# A minibinder against a Bacteroidota ester cyclase

The starting design is a 65-residue minibinder that lays its first helix across an ester cyclase from Bacteroidota and pairs a short strand with a strand of the target. Its second helix lies mostly outside the interface.

Target sequence: MPNKNSTLTYRWFQEVWNNSRKDAIDEMLDDNAIVHGIEGVNTPGPQGFKVFYDSFKQQFPEVHVEVEEAVSEGEYETSRCTVHATTANNQKVTFSGMTHLKIKNNKIVEAWNNFDFLSMYQQLGFKMALQEEVV

Starting design: HMTKAERDQQTINQGANLLFDFRTQDTALKLAGESEAAMEALRREFGRKFAKLADKGLVIIDLNQ

Co-folded model of the target and the binder:
Amino acid sequence: MPNKNSTLTYRWFQEVWNNSRKDAIDEMLDDNAIVHGIEGVNTPGPQGFKVFYDSFKQQFPEVHVEVEEAVSEGEYETSRCTVHATTANNQKVTFSGMTHLKIKNNKIVEAWNNFDFLSMYQQLGFKMALQEEVV
Amino acid sequence: HMTKAERDQQTINQGANLLFDFRTQDTALKLAGESEAAMEALRREFGRKFAKLADKGLVIIDLNQ
Repeated sequence: MPNKNSTLTYRWFQEVWNNSRKDAIDEMLDDNAIVHGIEGVNTPGPQGFKVFYDSFKQQFPEVHVEVEEAVSEGEYETSRCTVHATTANNQKVTFSGMTHLKIKNNKIVEAWNNFDFLSMYQQLGFKMALQEEVV
Repeated sequence: HMTKAERDQQTINQGANLLFDFRTQDTALKLAGESEAAMEALRREFGRKFAKLADKGLVIIDLNQ
């Protein structure tokens, strides 16, 4: 299995998120890339992702993503990640996620994400539950 | 076919994702310096979406209030 440090996934999280290199989004994300599973990314390519990126960095000034494992096969990479984030009010959250990337010409052309945003909000003090209503 | 428990969990997850979307869009408008009218229109749009989840029984409480 390839070393996770040599994957595009590892470089993406390291440069874009851990090193706060917003310009790396233009380097690594295809102009027409489609990003799934992150609500708020509504426009293809770097411009749509940058809206989400700026918003998330405003809400969480400190972000560190640990790539726990990554697997590469053909044009695809899949990874298991842990996100560590801190709000401006010094609230700390830790939540996991998985990414699946399609890669062409050393750029991400499509991404499928599944991150535990429910856990994130519960740690931030939100309670989400069903109130059963029997009529 | 989904069970009731699976449907309930799906509604909760939809709530979390909708909240994430709302916070992303709201913050983006603030960063862009958009008008109070634009921010209010966003809140009304998302209020309608949250109301649909509330019809399914979803309750979201911010315990930091």

On helix 1, the binder's F20 sits in a largely aromatic patch formed by the target's F52, F56, F117, M120 and Y121, while the binder's I12 and A16 cover target L118 and M128. Binder residues 57 to 63 make backbone hydrogen bonds along target residues 125 to 131.

All structures and changes in binding here are computed predictions, unconfirmed by measurement. Each variant is made from the baseline, the best design so far, and compared with it. Mutations always refer to the binder.

## Helix 2 and the middle of helix 1

What does L42->A do in helix 2?

The predicted effect is strongly negative. Neither leucine nor alanine keeps in contact with the target, so the interface offers no explanation. The starting design remains the baseline.

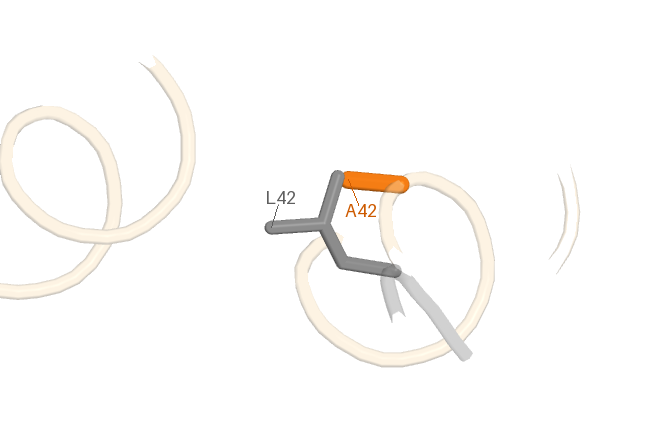
L42->A, with the old side chain gray and the new one orange; target residues, blue in other close-ups, are too distant to be drawn. Here and below, any dashes link polar atoms that lie close in one sampled model; the text counts only contacts that most of the models share.

How does F20->Q/L31->F fare in helix 1?

It is predicted to bind much more weakly and is dropped. Q20 touches and hydrogen-bonds to target Y121 but gives up the rest of the aromatic patch, which probably suits a ring better than a polar amide. F31 loses leucine's contacts with target D54 and Q58, and the binder's T24 loses its hydrogen bond to target S55. Either mutation could be responsible.

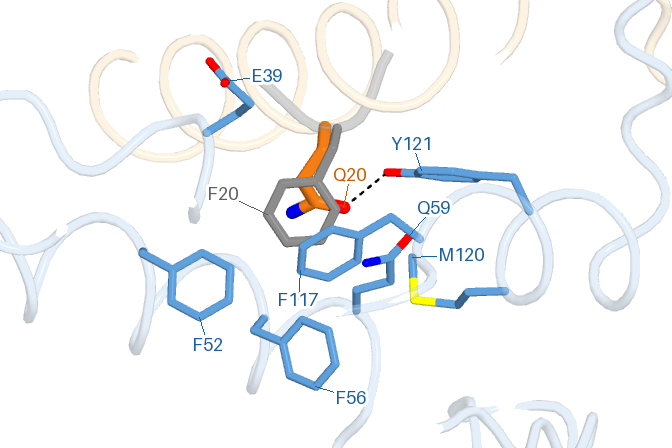
F20->Q among target F52, F56, F117, M120 and Y121.

And R23->I, on the same helix?

This variant is predicted to bind more tightly and becomes the baseline. Arginine's hydrogen bond to target Q59 gives way to isoleucine resting against both Q59 and Y121, though the binder's L19 loses touch with target M128. A compact nonpolar side chain plausibly extends the hydrophobic surface around F20 better than a flexible, charged one.

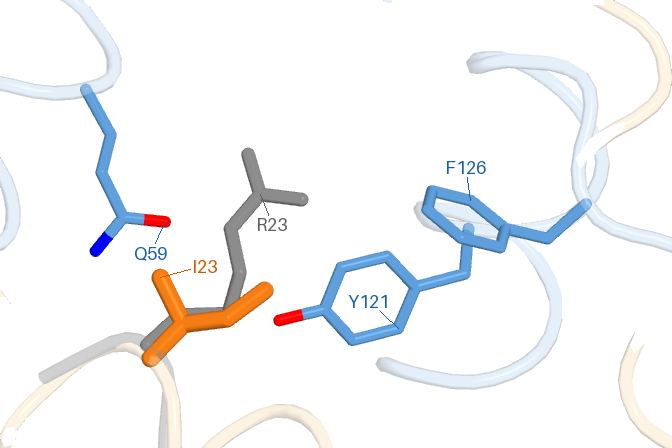
R23->I beside target Q59, Y121 and F126.

What comes of M39->F/L42->A in helix 2?

Predicted binding is much weaker, and the baseline stands. Neither position has a lasting target contact before or after, while the binder's T24 parts from target G40. The result resembles that of L42->A alone, so it says little about F39.

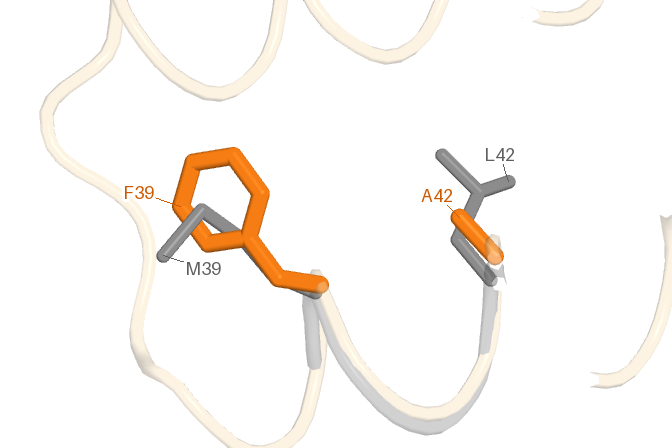
M39->F/L42->A, with no target residue near enough to draw.

## Around the target's strand, and helix 2

What happens with L19->V/G57->Q, in helix 1 and the loop before the binder's strand?

The predicted effect is strongly negative, and neither mutation is kept. The variant cannot be placed reliably, so its contacts are unknown. In the baseline, L19 leans on target Y121 and F126, and G57 makes a backbone hydrogen bond to target Q131. Valine may lack the reach, or the loop may need glycine's flexibility.

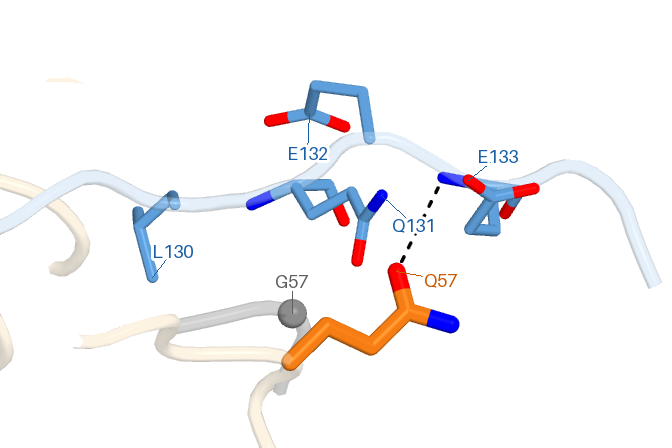
G57->Q near target L130, Q131, E132 and E133.

Does E45->K/F46->Y in helix 2 make a difference?

Yes, the predicted effect is positive, and both mutations join I23 in the baseline. Neither position steadily touches the target in either design, so contacts do not account for the gain. The charge reversal or the added hydroxyl might act through the binder's own fold.

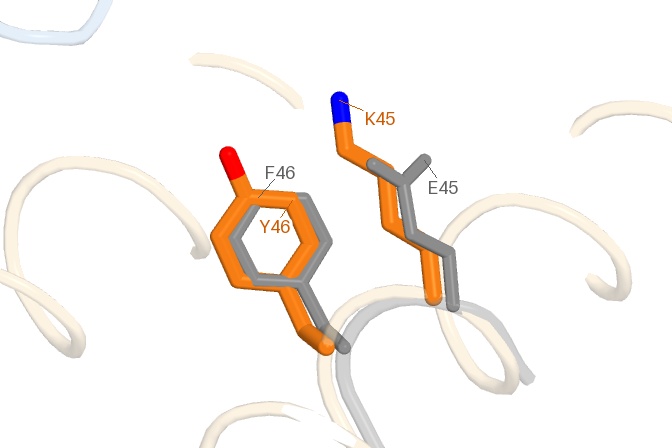
E45->K/F46->Y, with no target residue within drawing range.

What about L42->A/K52->V, also in helix 2?

This pair is predicted to bind far more weakly and is set aside. Neither original residue has a persistent target contact, and the variant has no dependable placement, leaving the cause open.

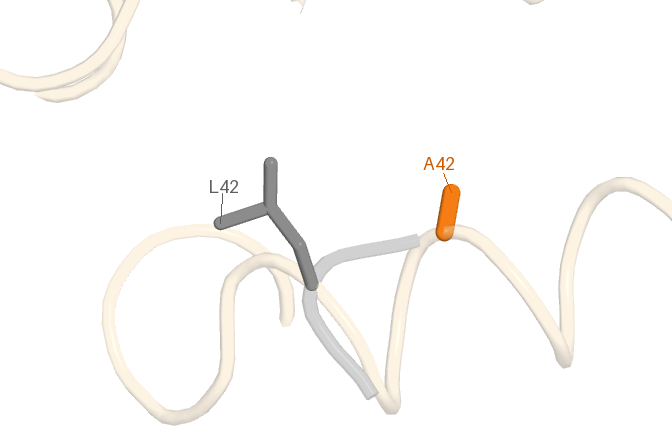
L42->A, with the variant laid onto the earlier design's pose and no target residue close enough to show.

How does the design respond to D8->M/K56->R, one mutation in each helix?

It is predicted to bind much more weakly, so the baseline holds. Beforehand, D8 lies against target L130 and K56 just grazes it. Methionine might seem a natural partner for that leucine, but the variant's position is too uncertain to show what either new side chain does.

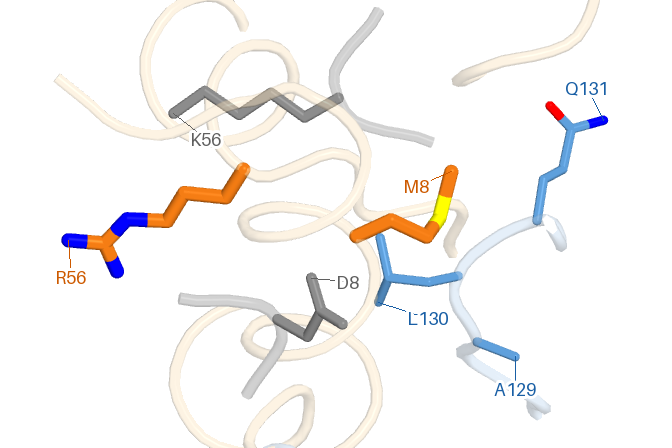
D8->M/K56->R overlaid on the earlier design's pose, near target A129, L130 and Q131.

## The aromatic patch and the paired strands

Where does F20->Y/V59->N lead, in helix 1 and the strand?

The predicted effect is large and negative, and the variant is discarded with no trustworthy binding arrangement. Tyrosine may bring an unsatisfied hydroxyl into the aromatic patch. Asparagine also favors strands less than V59, which pairs with target A129 and touches Q131. Either could contribute.

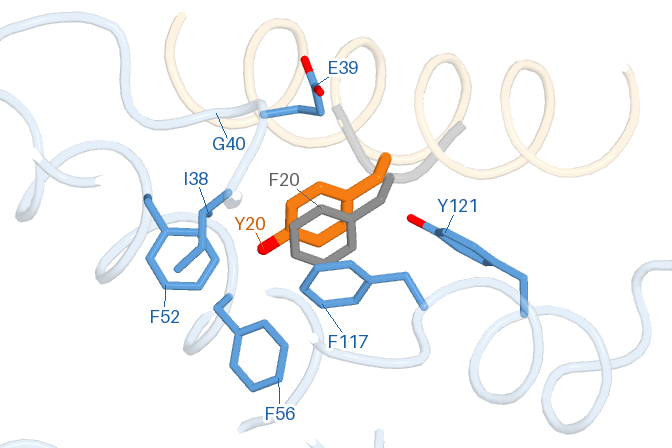
F20->Y with target I38, E39, F52, F56, F117 and Y121.

What does M2->L/D8->E do near the binder's N-terminus?

Binding is predicted to be far weaker, and both mutations are left behind. M2, in the opening loop, has no stable target contact, whereas D8 touches target L130. Both substitutions are chemically mild, yet no convincing complex emerges, so the loss is unexplained.

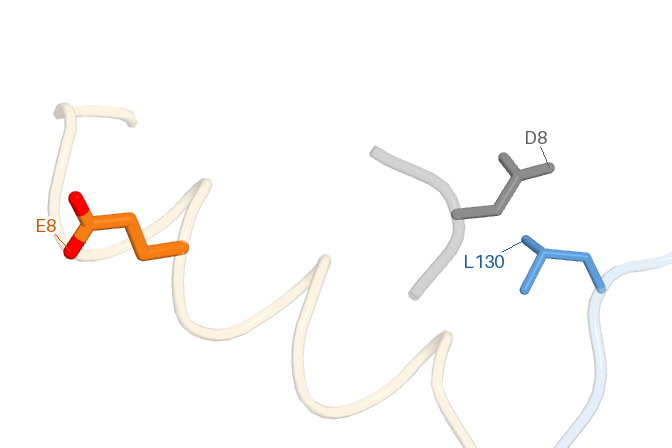
D8->E beside target L130, with the variant superimposed on the earlier design's pose.

How does G15->A/V59->T, in helix 1 and the strand, compare?

It is predicted to bind more weakly and is not adopted. A15 only brushes target M128, as glycine does. T59 keeps the backbone pairing with target A129 and adds another hydrogen bond to that backbone, but loses valine's contact with Q131. The binder's L58 also gains target L130. Added contacts evidently need not improve a design.

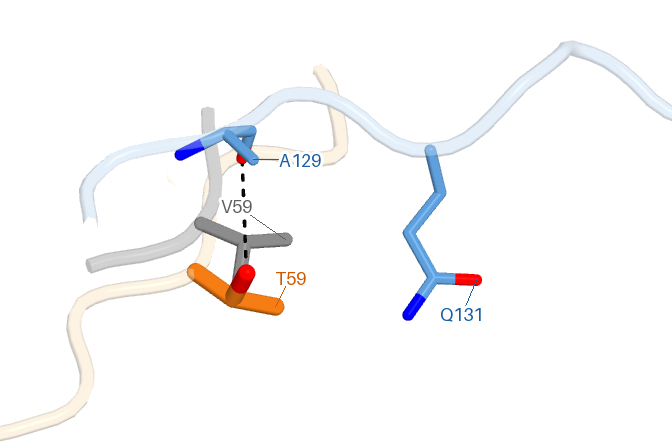
V59->T next to target A129 and Q131.

What follows from F20->Q/I61->P, again in helix 1 and the strand?

The predicted effect is strongly negative, leaving the baseline unchanged. Q20 contacts target E39 and hydrogen-bonds to Y121, but again loses the rest of the patch. Proline, which has no backbone NH, forfeits I61's hydrogen bond to target K127 and merely skims F126. Both the hydrophobic anchor and the strand pairing probably suffer.

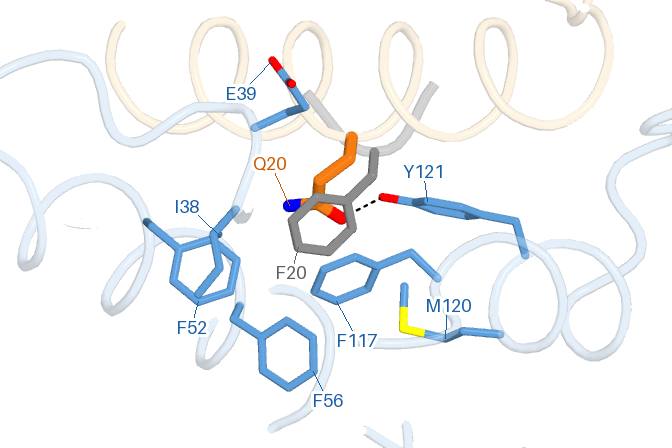
F20->Q with target E39, F52, F56, F117, M120 and Y121.

## Helix 1 and the target's loop

What is the result of Q25->E/L42->A, in helices 1 and 2?

The variant is predicted to bind more tightly, and both mutations enter the baseline. Q25 only grazes the target's E39, G40 and N42, whereas E25 settles against G40. The binder's D21 gains a hydrogen bond to the backbone of target E39 and contact with G40, and no longer sits close to E39's negative charge. Binder T24 adds a hydrogen bond to target Q59.

A42 still makes no steady contact. Given its earlier losses, a better loop fit with E25 is a tempting explanation, but no variant isolates that mutation.

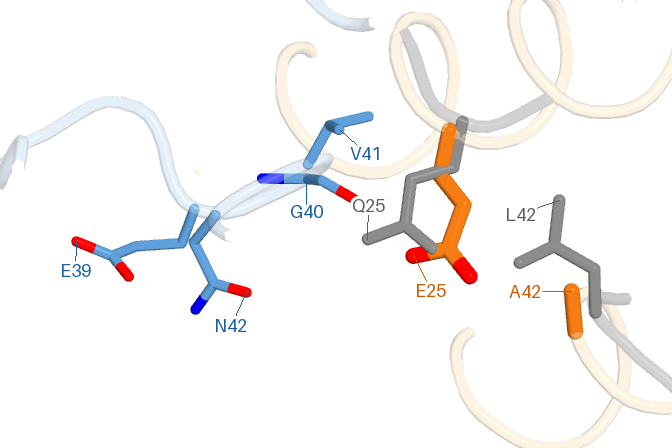
Q25->E/L42->A, with target E39, G40, V41 and N42.

What does I12->A/E25->M do to helix 1?

The predicted effect is negative, so I12 and E25 stay. Isoleucine reaches target L118, M128, A129 and L130, while alanine reaches only L118. M25 loses target G40, and the binder's D21 is again near the like charge of target E39. Binder L58 picks up target M128 and L130, apparently without making up for these losses.

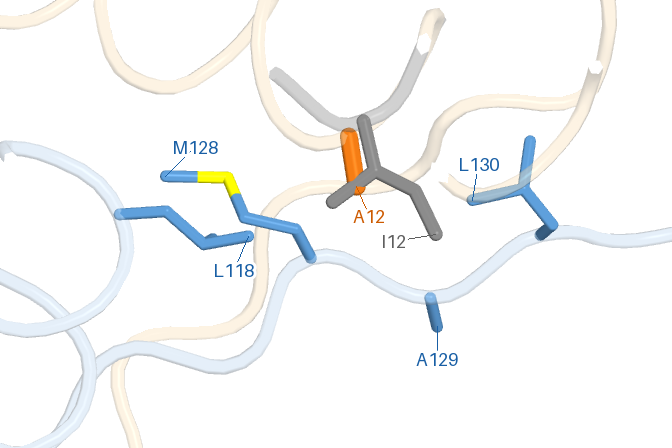
I12->A facing target L118, M128, A129 and L130.

And K4->N/D21->Y, on the same helix?

It is predicted to bind much more weakly and is rejected. The mutations remove K4's salt bridge to target E132 and replace the aspartate that hydrogen-bonds to the backbone of target E39 and G40. Tyrosine may be too bulky for that loop, though the modelled complex is too uncertain to tell.

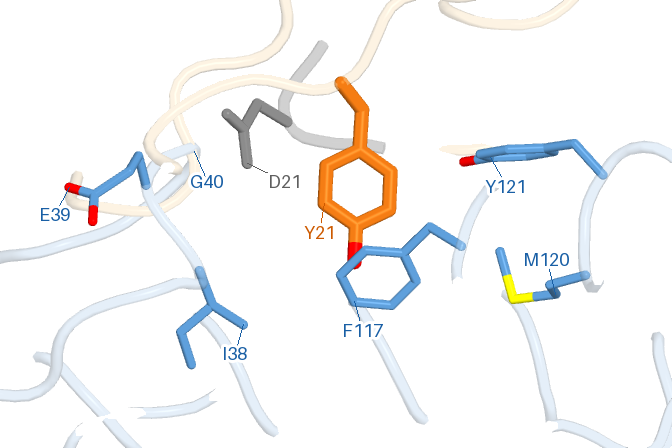
D21->Y placed on the earlier design's pose, near target I38, E39, G40 and F117.

What does L31->F do by itself, late in helix 1?

Its predicted effect is strongly negative, and leucine is retained. F31 touches target D54 and Q58 just as leucine does. Elsewhere, the binder's F20 loses its backbone hydrogen bond to target Y121, and its D21 and E25 part from target G40. The larger ring may fit poorly and shift the helix, which would also suit the altered helix contacts in the earlier F31 variant.

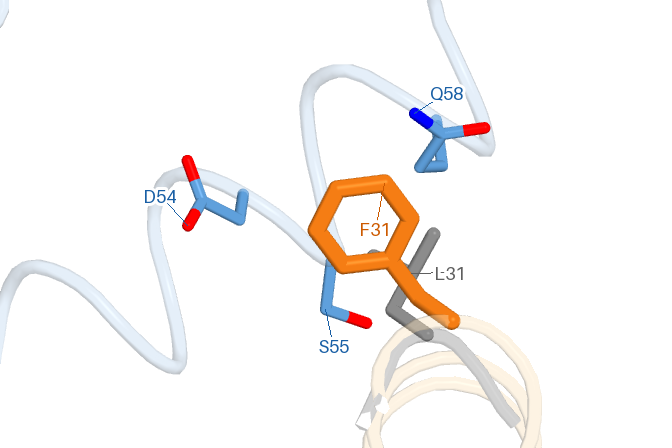
L31->F against target D54, S55 and Q58.

## The interface as a whole

The best design carries R23->I/Q25->E/L42->A/E45->K/F46->Y. It is predicted to bind far more tightly than the starting design, and its interface is modelled with confidence.

Final design: HMTKAERDQQTINQGANLLFDFITEDTALKLAGESEAAMEAARRKYGRKFAKLADKGLVIIDLNQ

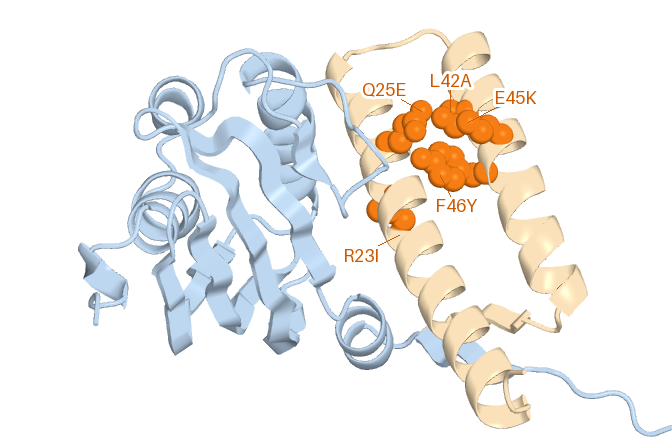
The final complex, with the target pale blue, the binder pale orange and the side chains that differ from the start as orange spheres.

The predictions favor a binder helix with a nonpolar face: phenylalanine at 20 for the aromatic patch, isoleucine at 23 beside it, I12 and L19 against the target's strand, and leucine at 31. They also favor D21 and E25 along the target's E39–G40 loop, K4 opposite target E132, and a strand whose pairing includes V59 and I61. K45 and Y46 are favored as a pair for unclear reasons, while A42 appears in an improved design only alongside E25.

The predictions argue against phenylalanine at binder position 31. Less certainly, since these changes come only in pairs, they also disfavor glutamine or tyrosine at 20, shorter side chains at 12 and 19, bulk at 21, replacing D8 or G57, and polar residues at 59 or proline at 61.